# Binding a helical face of an Hpt domain

The surface covered by this binder was a helical face of an Hpt domain-containing protein from Pararhodobacter zhoushanensis. Aromatic and aliphatic side chains lay beside a low stretch of glycine and alanines, with charged residues around the edges. The 94-residue minibinder met this face with its second and third helices.

Target sequence: MHNSNSTQTTWESPRDIPLVSPQDAVEAAIEELRPRYQIALGEYHKRLEGAFYALLRGAGSAEDLRDVVYIAHRIAGTAGNFGLDDLGQRAREVDEALGPIADAPKQALRHLGLVARLIAALSSTVNKKAS

Starting binder sequence: ERRRLSREEERREARRRYEHLRRKEAPELYRELRRFRYAFYRKRINDDEFLELFMEVIERFLDANDEEAVGEKFYKKIEKMFRRFLKWLRKRRR

The predicted pose of the binder on its target:
């Protein structure tokens, strides 16, 4: 074992690994927040579902549509922190399509398939047990 | 007497249009949507495929029918079917 002691390898591995790394501290903080995030996702699911039905029947208000965009925007900005990349992608699709027309609920009808997909992703996510 | 009948006649006519639409076209639509839901349940299609078919059929039905002829019962059935899909999706791994 030569070469500048880079290969005093056996016990060097334990020595070079910190007991608590900055990454481990962040991961621990995320895991403490995950149960609260799952609760928030449950509330988002209910609100999105209600707005979806209102928009589908043509009774949705601009307020309903703004709530859809708000929720999508929040999920798109947060889901990645919890390893929920698919959920985040569905939320980004809704945010990008509906954000520009948030005050025009009648124009939202053609994008309700995207909202339905976000609702489905939320339903799958809140159904899973927190690991 | 003639005047008294106008509003009630309009309501009866609207109900008859809804019942006619429901009888002739809505049962076929509901059968199609149930077929998609069972295909999803039995894993012949995934959730994205179900949602594409579900929304396409509903949009075609709404495009083909006057808004006044599409009654509250139609929307409640659609909502119920979507909720059942979400319930099955929550049970399904993936």
């Amino acid at each position: 074992m030569h070469n500048s002691n880079s290969t005093q390898t056996t016990w060097e591995s334990p020595r070079d690994i910190p007991l608590v790394s900055p990454q481990d501290a962040v991961e621990a903080a995320i895991e403490e927040l995950r149960p609260r995030y799952q609760i928030a996702l449950g509330e988002y699911h209910k609100r999105l579902e209600g707005a979806f039905y209102a928009l589908l029947r043509g009774a949705g208000s601009a307020e309903d549509l703004r709530d859809v965009v708000y929720i999508a925007h929040r999920i798109a900005g947060t889901a990645g922190n919890f390893g929920l990349d698919d959920l985040g992608q569905r939320a980004r699709e809704v945010d990008e399509a509906l954000g520009p027309i948030a005050d025009a609920p009648k124009q939202a009808l053609r994008h309700l398939g995207l909202v339905a997909r976000l609702i489905a992703a939320l339903s799958s996510t809140v159904n899973k047990k927190a690991s | 007497e003639r005047r008294r009948l106008s509003r009630e006649e309009e309501r009866r006519e609207a109900r008859r249009r809804y019942e006619h639409l429901r009888r002739k076209e809505a049962p076929e639509l509901y059968r199609e949507l149930r077929r998609f839901r069972y295909a999803f349940y039995r894993k012949r299609i995934n959730d994205d495929e179900f949602l594409e078919l579900f929304m396409e059929v509903i949009e075609r039905f709404l495009d083909a029918n006057d808004e006044e002829a599409v009654g509250e019962k139609f929307y409640k059935k659609i909502e119920k079917m979507f909720r059942r899909f979400l319930k099955w999706l929550r049970k399904r791994r993936r």

All structures and all gains or losses in binding were computational predictions, and none was checked by experiment. Each candidate carried one or more substitutions in the working design, the best binder up to that point, and was compared with it.

## Helix 3 and the target's aromatic patch

E59W+I78Q+F82A+L89F underperformed the starting design by a wide margin in silico, and no reliable binding arrangement emerged. Binder Phe82, in helix 3, had rested against target Phe52, Tyr53, Ala116 and Ile119, while binder Leu89 covered target Ala120. Binder Glu59 and Ile78 had only grazed target Leu109 and Leu56, respectively. Cutting the central ring back to alanine plausibly left a hydrophobic gap, although its effect could not be separated from the others.

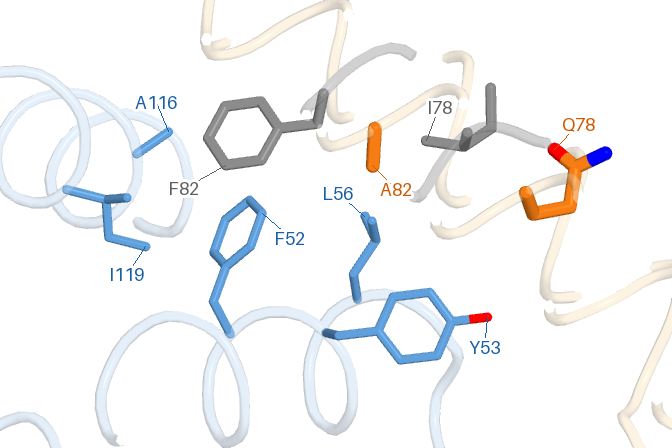
F82A and I78Q beside target Phe52, Tyr53, Leu56, Ala116 and Ile119, with old side chains in gray, new ones in orange and target residues in blue. The close-ups each come from a single predicted structure, whose polar contacts are dashed; the text counts only contacts that most of the models share.

The candidate L51A+Y75L+E79R+L89I also greatly underperformed in silico and could not be placed on the target with any certainty. Binder Leu51, in helix 2, had lain against target Ala116 and Arg117. Binder Tyr75 had leaned on target Arg57, which also formed a salt bridge with binder Glu79. The substitutions trimmed nonpolar surface and put a positive charge opposite that arginine, either of which may have hurt.

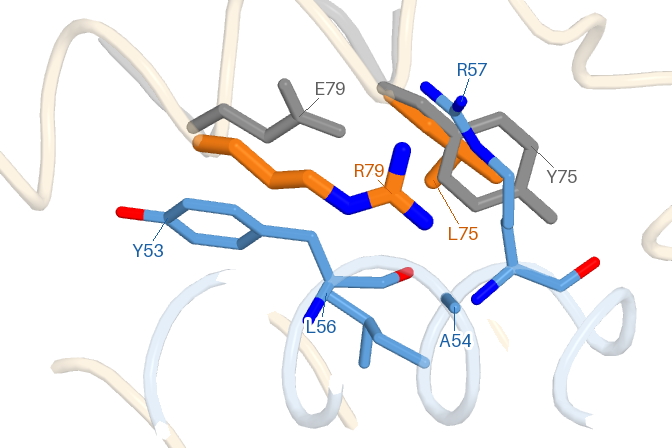
E79R and Y75L, laid onto the working design's pose, near target Tyr53, Leu56 and Arg57.

With E72K+Y75L+E79Q+L89I, the binder underperformed heavily in silico, again without a dependable docking position. Binder Glu72 and Glu79 had both paired with target Arg57. Lysine reversed one charge and glutamine removed the other, so poorer charge matching was a reasonable explanation, though the accompanying substitutions could have contributed.

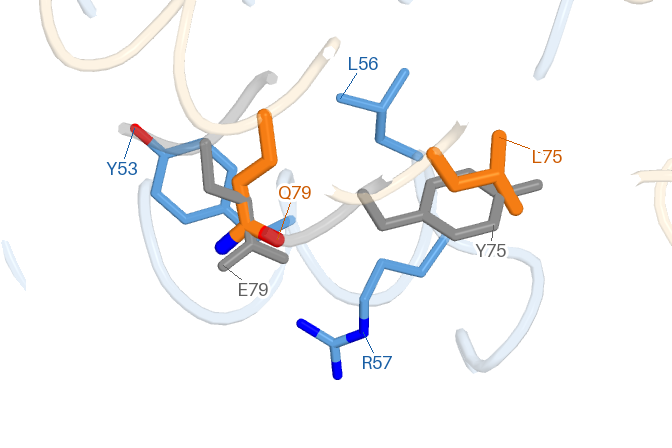
E79Q and Y75L with target Tyr53, Leu56 and Arg57.

L89F alone strongly underperformed the working design in silico. Binder Leu89, near the end of helix 3, had sat against target Ala120, whereas the phenylalanine version yielded no credible complex. An alanine lets a neighbouring helix approach closely, and a rigid ring was probably too bulky for that spacing. This substitution might by itself have accounted for the first candidate's result.

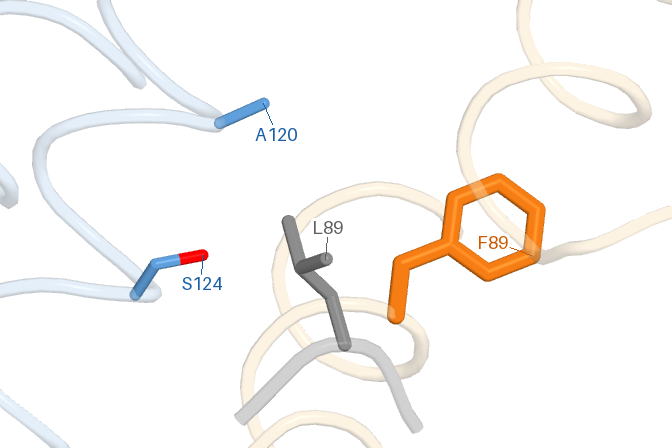
L89F, overlaid on the working design's pose, beside target Ala120 and Ser124.

In silico, F82Q+F85M+L89R+R90K underperformed severely, and its position on the target was unresolved. Binder Phe85 had made marginal contact with target Ala120, and binder Arg90 had lain along target Ser123 and Asn127. The sharper chemical changes were at binder positions 82 and 89, where polar or charged groups replaced hydrophobic ones. Burying such groups without partners is costly, which may explain the loss.

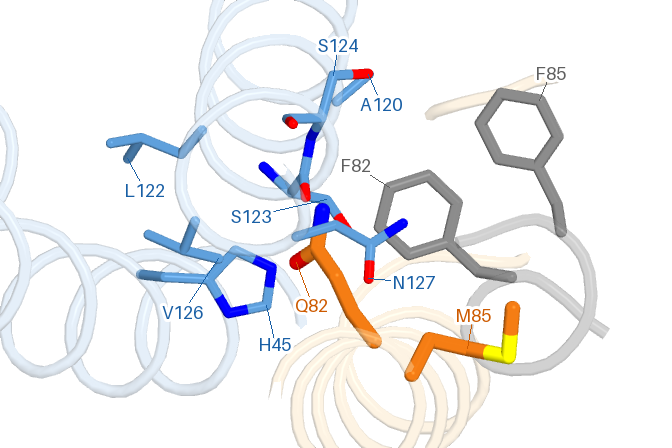
F82Q and F85M, laid onto the working design's pose, with target residues including His45, Ala120, Ser123 and Asn127.

## Helix 2, the charged edges and the supporting helix

L51I outperformed the starting design in silico and became the working design. Binder Ile51 met target Ala116 and Arg117 just as leucine had, while binder Phe82 lost its contact with target Ile119. The contacts therefore did not explain the gain. Isoleucine branches closer to the backbone, and that shape may have suited this shallow surface better.

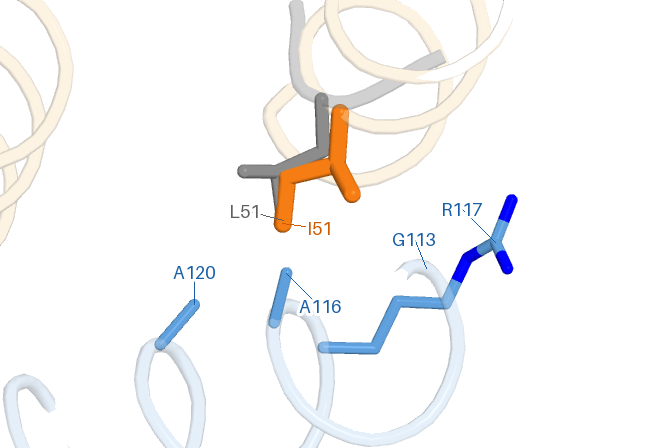
L51I beside target Gly113, Ala116, Arg117 and Ala120.

Y75L underperformed the new working design in silico. Binder Tyr75 had covered target Leu56 and Arg57, but leucine scarcely reached them. Salt bridges from binder Asp48 to target Arg117 and from binder Glu72 to target Arg57 also disappeared. A tyrosine ring offers a broad face for an arginine to lie against, and the shorter leucine apparently could not supply the same support.

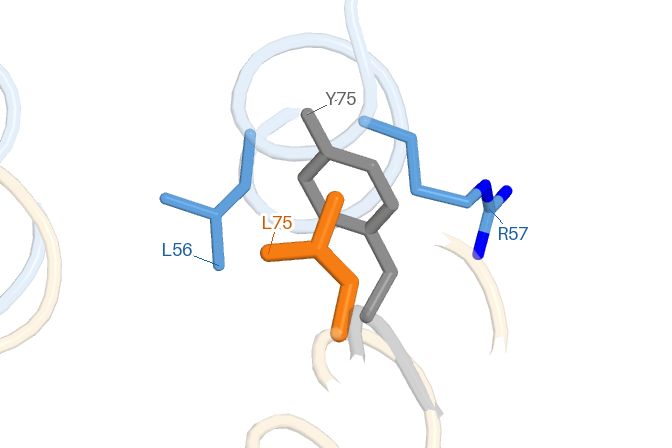
Y75L next to target Leu56 and Arg57.

The combination I58L+E67G+K76R+R83Y underperformed by a large margin in silico, leaving no trustworthy model of the complex. Binder Arg83 had formed a salt bridge with target Glu49 and rested against target Tyr53, and tyrosine could not keep the charge pairing. Binder Ile58 and Lys76 had only brushed the target, and loop residue Glu67 had no lasting contact with it. Effects on the binder's own fold were also possible, so the cause remained open.

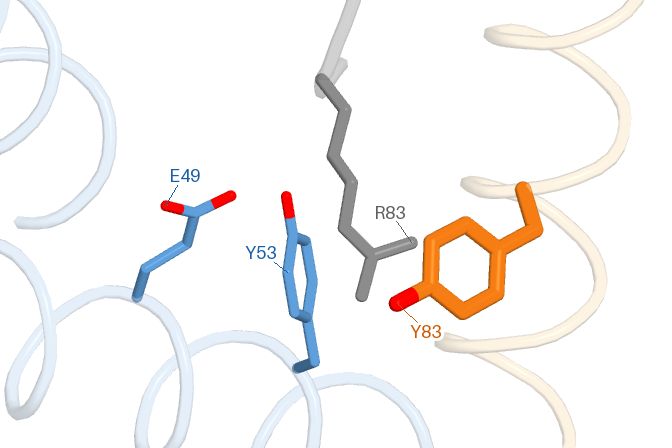
R83Y, superposed on the working design's pose, with target Glu49 and Tyr53.

D48N+I51V+L62F+R83E likewise greatly underperformed in silico, with no well-defined binding mode. Binder Asp48 had paired with target Arg90 and Arg117, and asparagine lacked the necessary charge. Glutamate at binder position 83 would have faced the like charge of target Glu49. Valine also shortened binder residue 51, while phenylalanine enlarged residue 62, which had touched target Leu109. Any of these could have contributed.

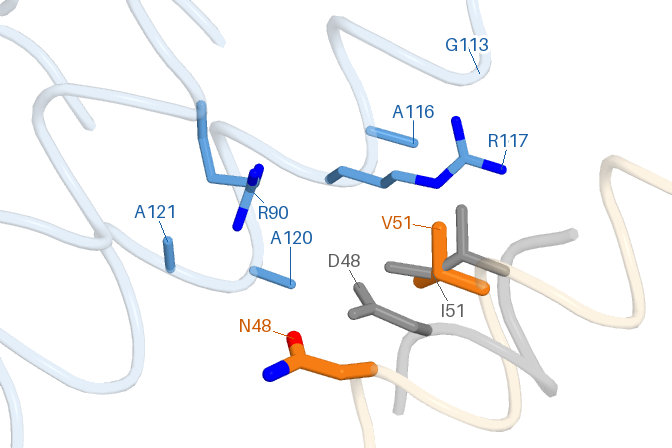
I51V and D48N near target Arg90, Gly113, Ala116 and Arg117.

The single substitution L33M underperformed in silico. This position lay in binder helix 1, and neither leucine nor methionine made persistent contact with the target. The interface offered no explanation, although altered packing within the binder was conceivable.

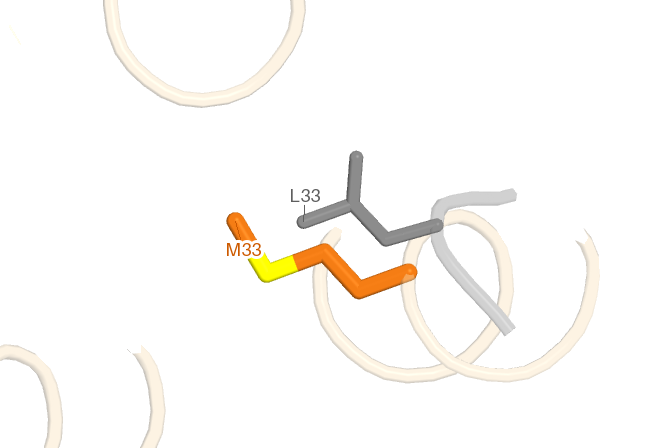
L33M in the binder, with no target residue near enough to be drawn.

## The hydrophobic centre

I51Y+M55L+F82M underperformed the working design substantially in silico, and the binder shifted on the target. Binder Tyr51 kept none of isoleucine's steady contacts. Binder Leu55 retained target Gly113 but lost Phe52 and Leu112, and binder Met82 met target Phe52, Leu56 and Leu112 in place of Phe52, Tyr53 and Ala116. The salt bridges of binder Asp48 and Glu72 were lost too. New contacts, such as binder Tyr75 against target Leu109, evidently did not make up for the displacement.

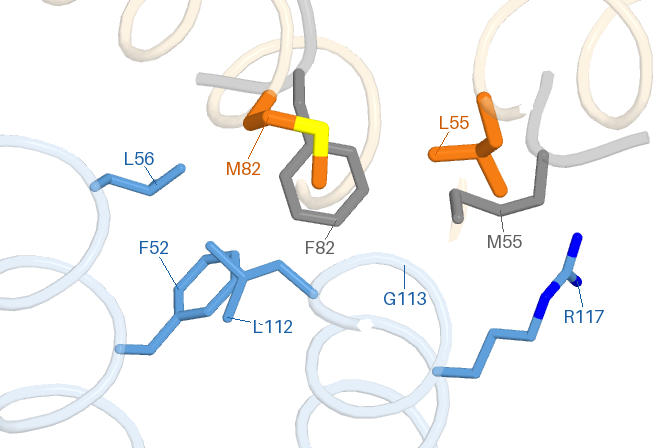
F82M and M55L with target Phe52, Leu56, Leu112 and Gly113, the earlier binder laid onto the candidate's pose.

K76D+R84N+L86F+R90M outperformed in silico, and all four substitutions were carried forward. Binder Lys76 had hardly touched target Arg57, whereas aspartate formed a salt bridge with it. Binder Phe86 kept leucine's contacts with target Glu49, Ile119 and Ala120 and extended to Phe52 and Ala116. Binder Met90 held target Ser123 but gave up Asn127, and binder residue 84 remained without a steady partner.

Elsewhere, binder Ile51 reached target Gly113 and binder Leu89 reached target Ser123, while binder Arg83 exchanged its salt bridge to target Glu49 for a backbone hydrogen bond with target Tyr53. Binder Met55 and Phe82 lost target Phe52 and Ala116, respectively, the same residues that the new ring now touched. Better charge matching and fuller hydrophobic packing were both plausible causes of the gain, but neither was tested alone.

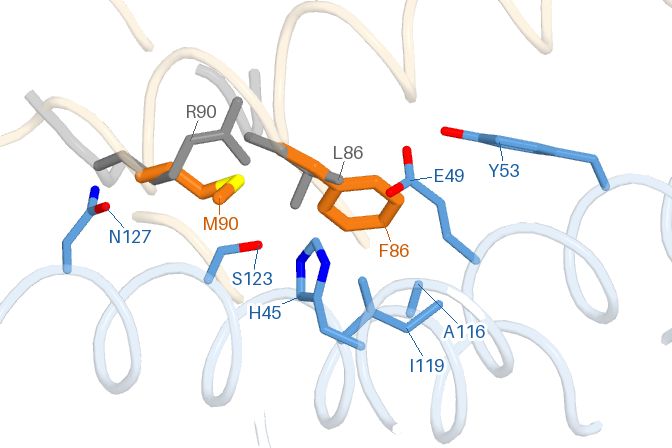
L86F and R90M among target Glu49, Ala116, Ile119, Ser123 and Asn127.

On its own, I51F sharply underperformed the updated working design in silico. Binder Ile51 had fitted against target Gly113, Ala116 and Arg117, and with phenylalanine no convincing placement was found. Glycine and alanine leave little distance to the target's backbone, so the ring probably had too little room. That reading also agreed with the earlier candidate carrying tyrosine here.

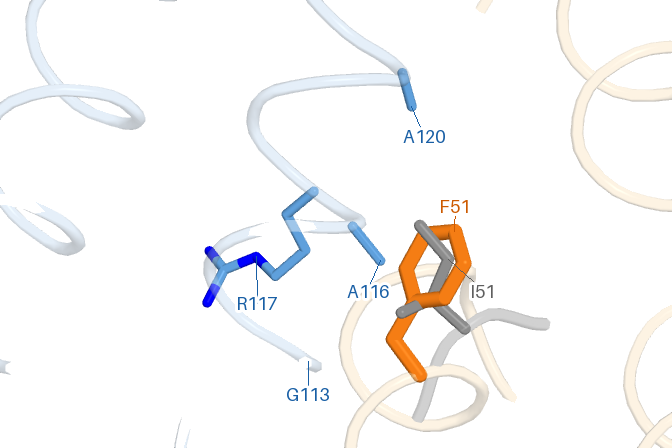
I51F opposite target Gly113, Ala116, Arg117 and Ala120.

The candidate L62Y+F82V+F86Y+L89Y underperformed heavily in silico and adopted a different pose. Binder residue 62 moved from target Leu109 to Arg110, and binder Val82 lost the ring's contacts with target Phe52, Tyr53 and Leu56. Binder Tyr86 now lay against target Leu56, Leu112, Gly113 and Ala116, hydrogen bonding to the Gly113 backbone, while binder Tyr89 only skimmed the surface. Redistributing bulk along helix 3 seemed to have spoiled the original fit, despite the new hydrogen bond.

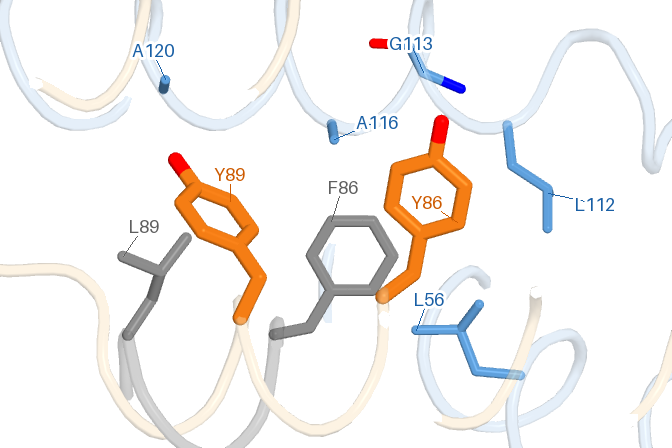
F86Y and L89Y with target Leu56, Leu112, Gly113, Ala116 and Ala120, the earlier binder laid onto the candidate's pose.

Tested alone, F86Y also underperformed by a wide margin in silico and gave no reliable complex. Binder Phe86 had sat among target Glu49, Phe52, Ala116, Ile119 and Ala120. Tyrosine added only a hydroxyl, which suggested that this largely nonpolar site lacked either the space or a suitably placed hydrogen bond partner for it.

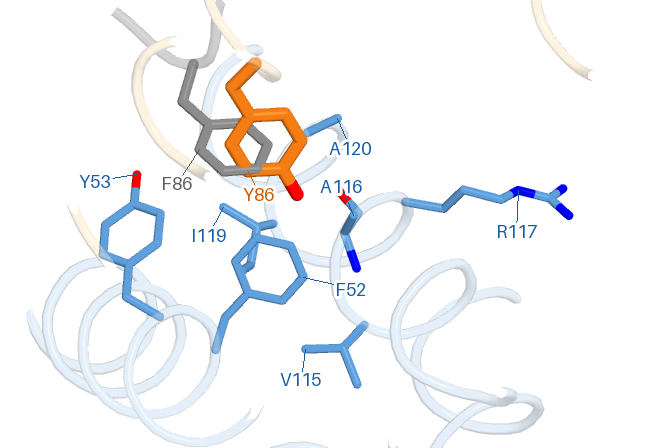
F86Y, overlaid on the working design's pose, near target Phe52, Tyr53, Ala116, Ile119 and Ala120.

## The flanks of the helix pair

L29A+E59I+L89I outperformed the working design in silico and replaced it. Binder Glu59 had made only glancing contact with target Leu109 and Arg110, but isoleucine settled against both, a sensible match for a leucine and the aliphatic stem of an arginine. Binder Ile89 kept target Ala120 and Ser123 and added Ser124. Binder residue 29, in helix 1, had no steady contact before or after.

The gain came despite losing the contact of binder Tyr75 with target Leu56 and a hydrogen bond from binder Arg92 to target Ser124. No single substitution could be credited, but isoleucine at binder position 89, present in two earlier underperformers, was at least tolerated here.

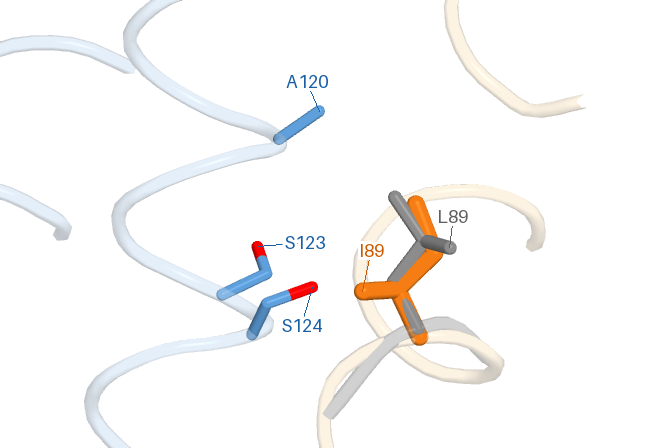
L89I beside target Ala120, Ser123 and Ser124.

In silico, D47L+I51L+R83H+R92K underperformed. Returning binder residue 51 to leucine lost its contact with target Gly113, which binder Met55 picked up. Binder His83 kept the backbone hydrogen bond with target Tyr53 and added one to target Glu49, but no longer lay against the tyrosine. Binder residue 47 remained marginal, and binder Lys92 lost arginine's faint contact with target Ser124. The result fitted the earlier preference for isoleucine at position 51 without isolating it.

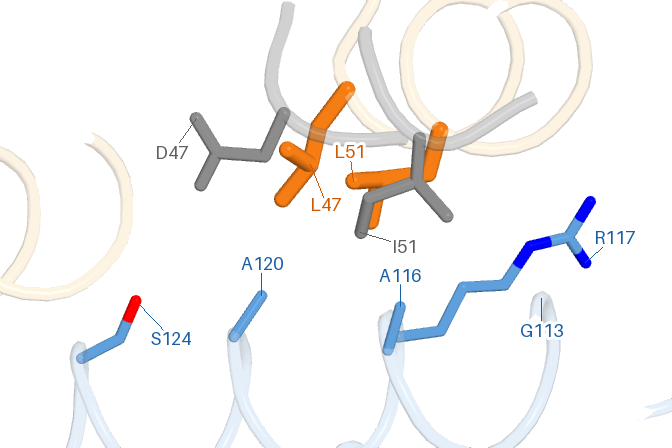
I51L and D47L with target Gly113, Ala116, Arg117, Ala120 and Ser124.

D48W+E72Q+F82H+R94W greatly underperformed in silico and could not be docked with confidence. It removed the charges that had paired binder Asp48 with target Arg90 and Arg117, and binder Glu72 with target Arg57. It also put a more polar ring where binder Phe82 had met target Phe52 and Leu56. These seemed likelier causes than the change at binder Arg94, which had only grazed target Asn127 and Lys128.

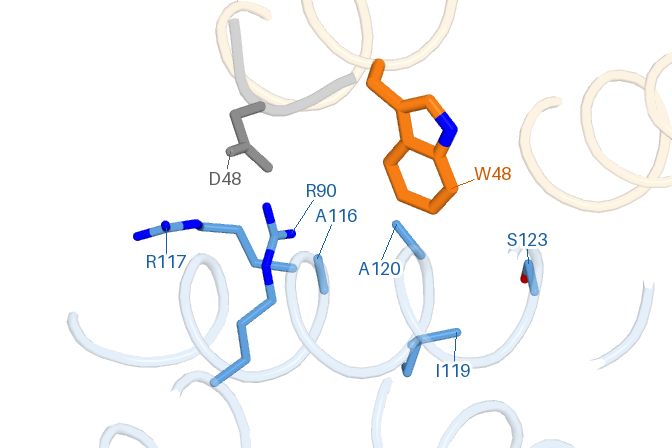
D48W, laid onto the working design's pose, with target residues including Arg90, Ala116 and Arg117.

## The whole interface

The best design overall was the one produced by L29A+E59I+L89I. Relative to the start it carried L29A+L51I+E59I+K76D+R84N+L86F+L89I+R90M. It far outperformed the starting design in silico, and its interface was predicted with confidence.

Final binder sequence: ERRRLSREEERREARRRYEHLRRKEAPEAYRELRRFRYAFYRKRINDDEFIELFMEVIIRFLDANDEEAVGEKFYDKIEKMFRNFFKWIMKRRR

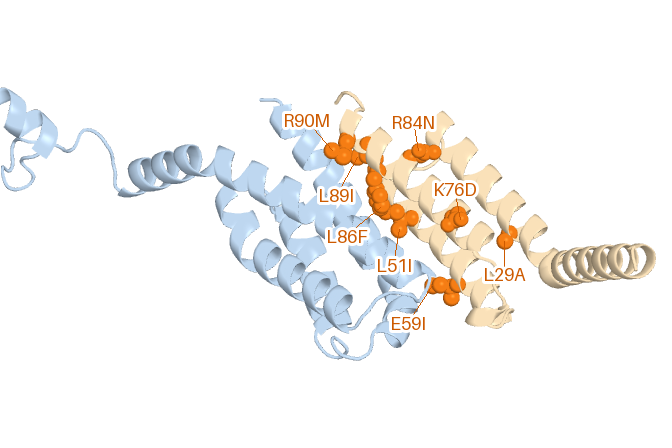
The whole final complex, with the target in pale blue, the binder in pale orange and side chains that differ from the start as orange spheres.

The predictions favored a closely fitted hydrophobic centre, with binder Phe82 against target Phe52 and Leu56, and binder Phe86 reaching target Phe52, Ala116, Ile119 and Ala120. Over the target's small residues they favored medium aliphatic side chains: isoleucine at binder position 51, and isoleucine or leucine at 89. Binder Ile59 and Leu62 extended the nonpolar cover to target Leu109.

Around that centre, the favored design set acids against the target's arginines. Binder Asp48 paired with target Arg90 and Arg117, binder Asp63 with target Arg110, and binder Glu72, Asp76 and Glu79 with target Arg57, beside the ring of binder Tyr75. Support for these acids and for Phe82 came from modelled contacts and combined substitutions, so their individual worth remained uncertain.

The clearest things to avoid, each predicted from a single substitution in the binder, were phenylalanine at 51 or 89 and tyrosine at 86, followed by leucine at 75 and methionine at 33. Overall, the predictions favored nonpolar rings in the centre, compact aliphatic side chains where the helices came close, and negative charge opposite the target's arginines.